# Antibody recognition of a P-II nitrogen regulator

The target is a P-II family nitrogen regulator from Eubacteriales. Its site centres on a helix bearing both charged and nonpolar side chains, bordered by loops and neighbouring helices.

Target sequence: MKDTKYELLIVIANQGYSGLIMDAARSENAGGGTVIHAKGTGMERAEQFLGVSLAAEKEMVLIVIKREDKNRIMRAIMDQAGTASKARSVILSLPVTSTAGLRLLEDEEPEAGIEE

Starting antibody Fv: VH: EVQLQESGPSLVKPSQTLSLTCSVTGDLRKAGALSWIRKFPGNKLEYMGYISYKDSAYYHPSLKSRISITRDTSKNQHYLQLSSVTTEDTATYYCANFFLDYWGEGTLVTVSA VL: DIVLTQSPATLSVTPGDSVSLSCRASQSVGVSLHWYQQKSHESPRLLIKYADIRQSGIPSRFSGSGSGTDFTLSINSVETEDFGMYFCQQSYQEIKTFGGGTKLEIK

A model of the two together, with the target as the first chain:
Amino acid sequence: MKDTKYELLIVIANQGYSGLIMDAARSENAGGGTVIHAKGTGMERAEQFLGVSLAAEKEMVLIVIKREDKNRIMRAIMDQAGTASKARSVILSLPVTSTAGLRLLEDEEPEAGIEE
Amino acid sequence: EVQLQESGPSLVKPSQTLSLTCSVTGDLRKAGALSWIRKFPGNKLEYMGYISYKDSAYYHPSLKSRISITRDTSKNQHYLQLSSVTTEDTATYYCANFFLDYWGEGTLVTVSA
Amino acid sequence: DIVLTQSPATLSVTPGDSVSLSCRASQSVGVSLHWYQQKSHESPRLLIKYADIRQSGIPSRFSGSGSGTDFTLSINSVETEDFGMYFCQQSYQEIKTFGGGTKLEIK
């Protein structure tokens, strides 16, 4: 099946760490991303057992990347912001089947080959 | 682990092009994308830009018309060119990795007639 | 551009004193704020990354705190080798910026 050569990374991390995630992604040629403030669920059992409030505030970072860069970018994010770090990032990747309005590739147009 | 070393002329005349080289040795995996930073007299630091592993360069907007960052992976060298320099470009120039945790020793470049 | 304002510009202390250096960002940078030490004729040395993560080899008397717009570098019991310049730096934006620095000097 022919789709775009882009992937969508969905990175979910503790609040405050979207900058770390984006910086790690940029180190491997990612462009920009979108940050969504979010709240995690399912922490209520741990709070009951511990008797304290555990922070559930999250940030979800959406990053459209070239598929050829996926492994490098995911590795960079996990190296800097993975589950052992304070960011505790989890990454999901989805193929991008079509785009409109995307402007990520200005410097990389010959390599991208999107409209060939 | 990774070593960075700047080299190039220490004196450049106004209107000429400043050209510097950053040589990378040691654990090259830790170098990654490299950045150039300069420190002006008076202790002001300016991030100049970086180059990605795909040879896409990203520059501070104030320098975009005059700056070029390139690399030669076969030599493990990165290059800074800054054209049309003035005395305001006198500074100590550093190369550093993308995350700015490994820095070269720096090289003072004076722009004067 | 995100502007980082460091205060005070100069801090004169006697070895053994405890001090705090301030960095304020013009807009939120989350935790993407880093601290550097630079002594005369040396390159900058990263002390603290991402607000509060002390780097390997940095003495435990250095600590960082803050998030958003207000950040602090604390030095417990200043030693003679600690005198020099201290800079904060943000990596929230693609183009990094630095604060103007705080000079830590002997009283």

All structures and binding outcomes here are computer predictions, not measurements. Numbering is sequential along each chain. Antibody residues are labelled heavy or light, and all others belong to the target. Each mutant is compared with the parent sequence, the best design up to that point.

## The central helix and its borders

Mutant 1 combines heavy Y53→S and heavy F98→Y. In CDR-H2, heavy Y53 lies against target E28, N29 and R72 and hydrogen-bonds to D69, while heavy F98 in CDR-H3 rests on D23, R26 and S27. Predicted affinity is essentially unchanged, and the parent stays. The serine hydrogen-bonds to E28, the new tyrosine keeps the ring's packing and adds hydrogen bonding to D23, and heavy K54 nears the similarly charged R72. Gains and losses may cancel.

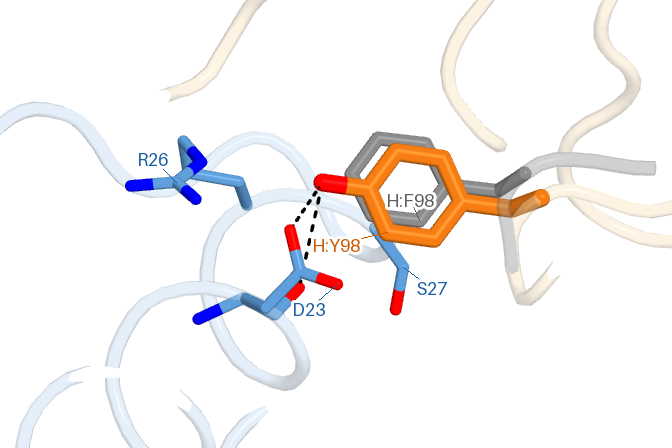
Heavy F98→Y beside target D23, R26 and S27, with the old side chain gray, the new one orange and target residues blue. Only one of the repeated predictions is pictured each time, with dashes for its possible hydrogen bonds; the text follows the consensus of the predictions, so the two can differ.

Mutant 2 pairs heavy Y53→H, at the same E28 and R72 patch, with light S32→D, where the CDR-L1 serine grazes G19 and L20. It is expected to be a much weaker binder. No reliable binding mode emerges. A carboxylate beside nonpolar L20 could be costly, but the histidine may also contribute.

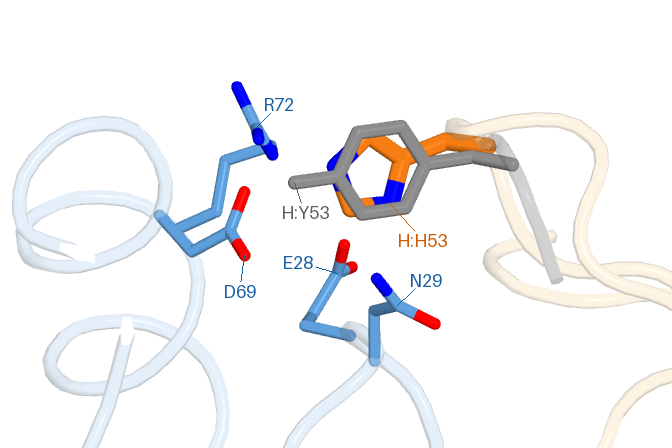
Heavy Y53→H with target E28, N29, D69 and R72.

Mutant 3 carries light S32→Y and light Y92→Q, replacing that small serine and a CDR-L3 ring that covers target G19. Predicted affinity decreases sharply. The antibody cannot be placed with confidence, perhaps because one position is crowded while the other loses a flat packing surface.

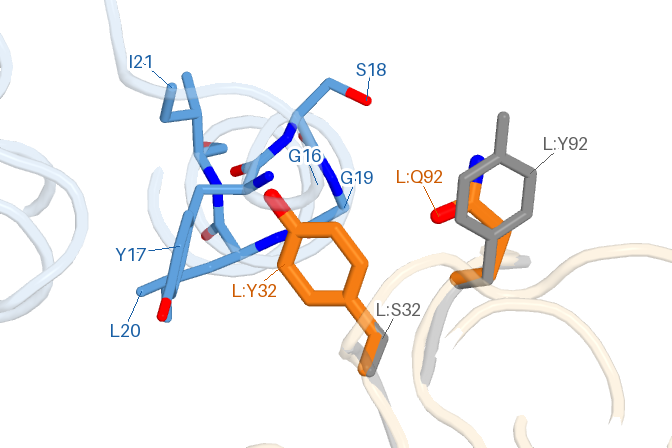
Light S32→Y and Y92→Q, laid onto the parent's pose, beside target G16 through I21.

In mutant 4, heavy Y53→F removes the hydroxyl near D69, and heavy F98→N removes the ring over D23, R26 and S27. A far weaker binder is expected. The modelled complex is too uncertain to separate the two effects.

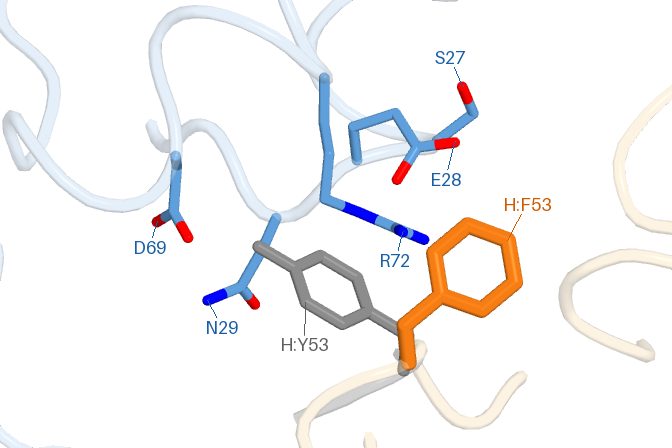
Heavy Y53→F, laid onto the parent's pose, with target S27, E28, N29, D69 and R72.

Mutant 5 joins heavy F98→N to light Y92→S, replacing the rings on the central helix and on G19. Again, predicted affinity decreases steeply. No dependable pose is found, plausibly because small polar groups cannot cover the same surface.

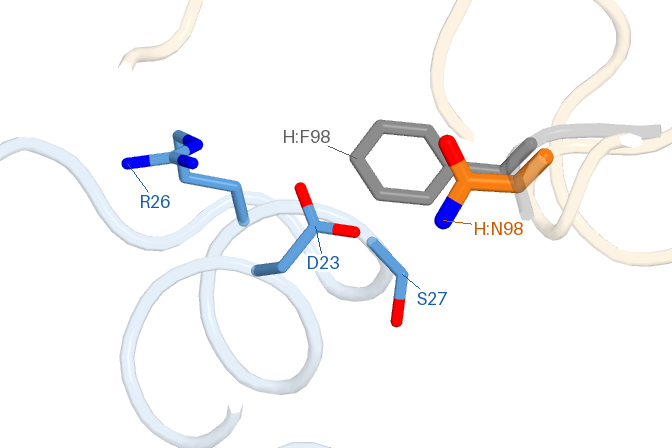
Heavy F98→N, laid onto the parent's pose, with target D23, R26 and S27.

## Around D23, R26 and the N29 loop

Mutant 6 has only light K96→Y, exchanging a CDR-L3 lysine that forms a salt bridge with target D23. It is expected to be a weaker binder. Its placement is uncertain, but tyrosine cannot supply a positive charge, so the ion pair probably matters.

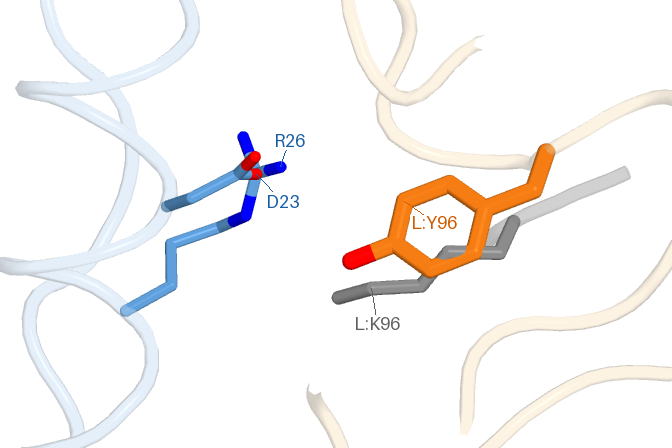
Light K96→Y with target D23 and R26.

Mutant 7 combines heavy S52→G and light E94→Q. The serine touches and hydrogen-bonds to N29, and the glutamate lies along R26. Predicted affinity increases, and this becomes the parent sequence. Glutamine still rests on R26, while glycine makes no lasting contact. Heavy Y53 loses E28 and D69, and heavy K54 leaves N29. These contacts do not explain the gain, and neither substitution can be credited alone.

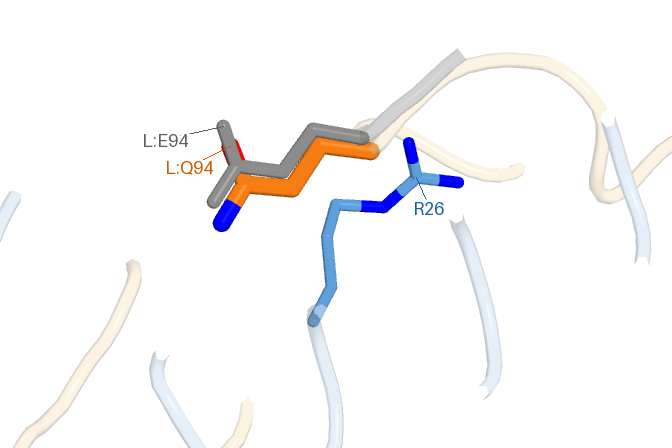
Light E94→Q beside target R26.

Mutant 8 introduces heavy A57→T at a CDR-H2 position with no persistent target contact. Predicted affinity holds level, so the alanine stays. Threonine likewise finds no steady partner.

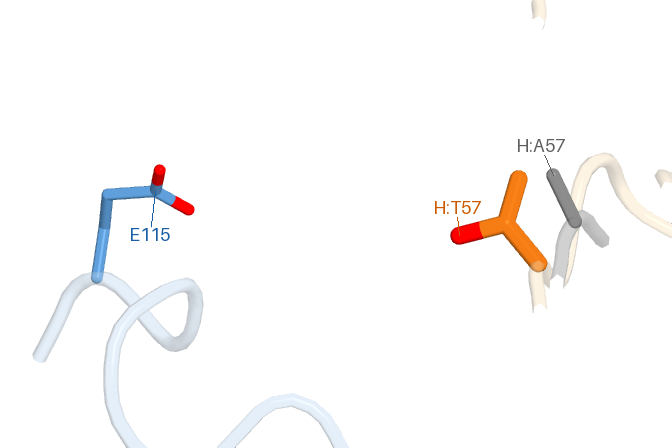
Heavy A57→T with target E115.

Mutant 9 changes only the ring over D23, R26 and S27, through heavy F98→D. The result is expected to be a much weaker binder. No credible pose remains. Aspartate probably gives up packing while bringing negative charge close to D23.

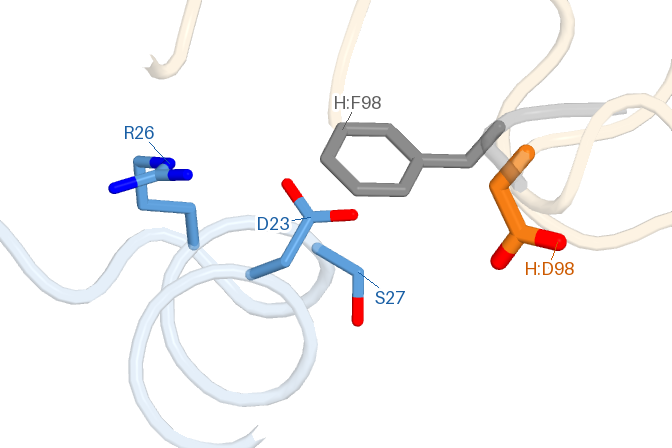
Heavy F98→D, laid onto the parent's pose, with target D23, R26 and S27.

Mutant 10 is light Y92→I. In the current parent, this tyrosine covers G19 and hydrogen-bonds to R26 through its backbone. Predicted affinity decreases. Isoleucine keeps the backbone bond but loses G19, and light K96 approaches the positive R26. Glycine leaves the helix backbone exposed, which a flat ring may cover better than a branched chain.

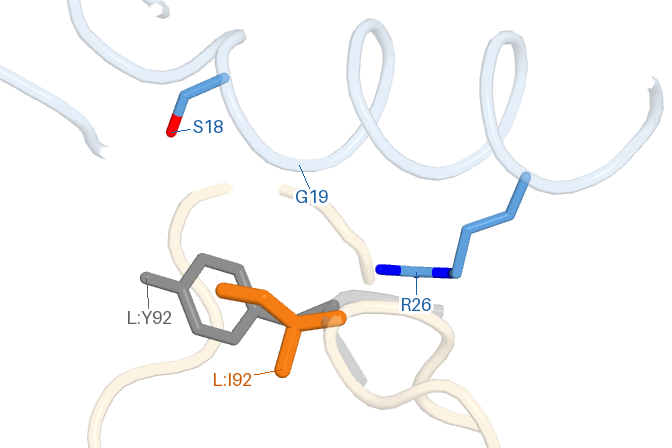
Light Y92→I with target S18, G19 and R26.

## The start of the helix and the surrounding loops

In mutant 11, light G30→E adds a side chain where CDR-L1 only brushes target G16. It is expected to be a stronger binder and becomes the parent. Glutamate lies against G16 and hydrogen-bonds to the S18 side chain and the backbone of S18 and G19. A carboxylate suits the free amide groups at a helix's start, which probably outweighs repulsion from nearby E59. Light Y50 also gains hydrogen bonds to D23 and Q80, while heavy F99 leaves Q80 and light V31 loses its backbone bond to G16.

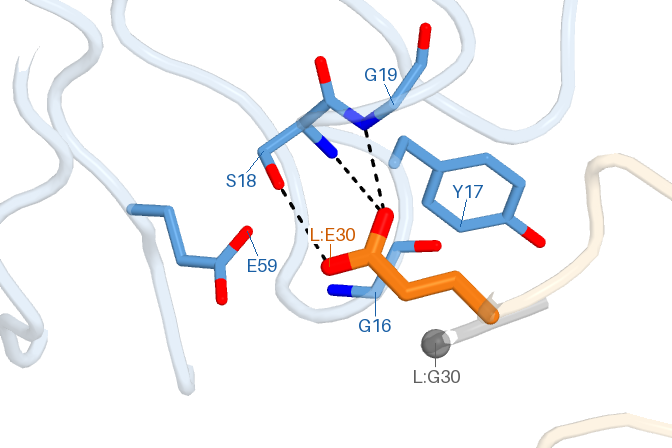
Light G30→E with target G16, Y17, S18, G19 and E59.

Mutant 12 pairs heavy A33→H, at a CDR-H1 alanine skimming S27, with light Y92→Q, at the ring on G19. Predicted affinity decreases markedly. Histidine only grazes R26, glutamine scarcely reaches S18 and G19, and light Y50 loses Q80. Losing the ring is a likely contributor, though histidine's share is unknown.

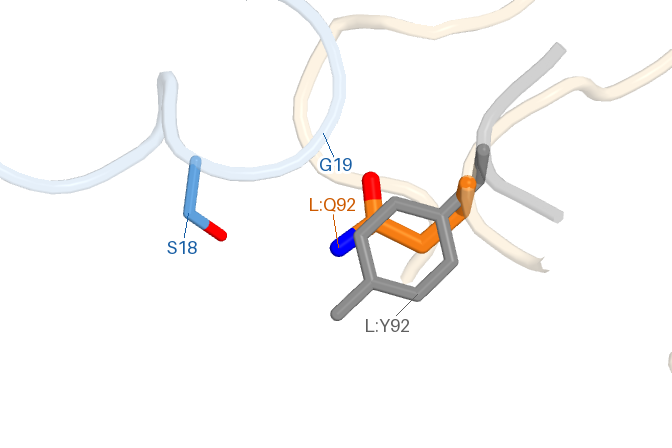
Light Y92→Q beside target S18 and G19.

Mutant 13 combines heavy S56→V and light Y50→V. The CDR-H2 serine makes glancing contact with N29 and E106, while the CDR-L2 tyrosine lies on L20 and Q80 and hydrogen-bonds to D23 and Q80. Predicted affinity increases, and both valines are carried forward. Heavy V56 settles against N29, light V50 keeps only L20, and heavy F99 regains Q80. Better packing may offset the lost hydrogen bonds, although the credit cannot be divided.

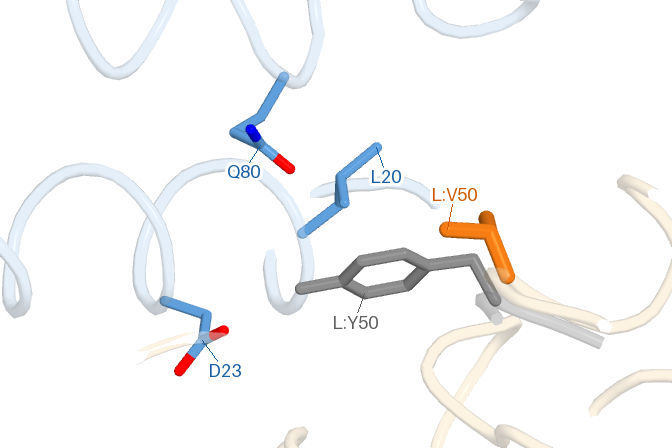
Light Y50→V with target L20, D23 and Q80.

Mutant 14 carries heavy F98→H, at the ring on the central helix, and light V31→L, at a valine touching Y17. This pair is expected to give a weaker binder. Histidine hydrogen-bonds to D23 and retains R26 and S27, but no longer packs against D23. Leucine keeps Y17 and adds packing and a backbone bond with G16, while light V50 reaches Y17 and light Q93 bonds to R26. The added contacts leave the decline unexplained, though burying a more polar ring may carry a cost.

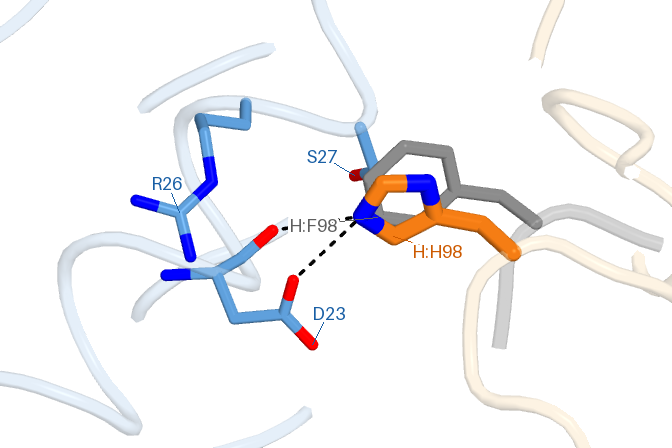
Heavy F98→H with target D23, R26 and S27.

Mutant 15 combines heavy Y50→E, where a CDR-H2 tyrosine brushes R26, with light Y92→A, where the tyrosine engages G19 and R26. Predicted affinity decreases greatly. Glutamate finds no steady partner, alanine only skims R26, and light S91 loses its backbone bond to R26. Removing both rings may loosen the support around this arginine.

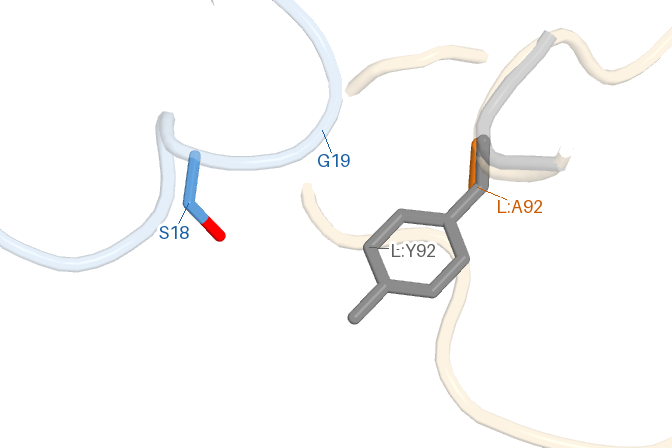
Light Y92→A beside target S18 and G19.

## The interface as a whole

The best design is mutant 13, carrying heavy S52→G and S56→V with light G30→E, Y50→V and E94→Q. Its interface is modelled with confidence, and it is expected to be a much stronger binder than the starting antibody.

Final sequence: VH: EVQLQESGPSLVKPSQTLSLTCSVTGDLRKAGALSWIRKFPGNKLEYMGYIGYKDVAYYHPSLKSRISITRDTSKNQHYLQLSSVTTEDTATYYCANFFLDYWGEGTLVTVSA VL: DIVLTQSPATLSVTPGDSVSLSCRASQSVEVSLHWYQQKSHESPRLLIKVADIRQSGIPSRFSGSGSGTDFTLSINSVETEDFGMYFCQQSYQQIKTFGGGTKLEIK

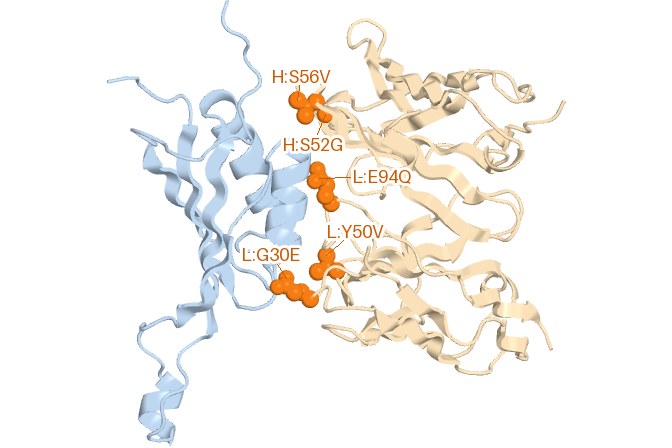
The final complex, with the target pale blue, the antibody pale orange and side chains that differ from the start as orange spheres.

The predictions favor aromatic cover for the central helix: phenylalanine, or possibly tyrosine, at heavy 98 over D23, R26 and S27, and tyrosine at light 92 over G19. They also favor lysine at light 96 opposite D23 and glutamate at light 30 to cap the helix at S18 and G19. Valines against L20 and N29 are supported only as a pair, as are heavy G52 and light Q94.

Heavy F99 on A24, S27 and Q80, and the salt bridges from heavy K54 to E68 and light D52 to K86, complete the modelled interface but are untested by substitution. The predictions argue against negative charge at heavy 98, smaller side chains at light 92 and removal of the charge at light 96. Less certainly, they also disfavor bulk or negative charge at light 32.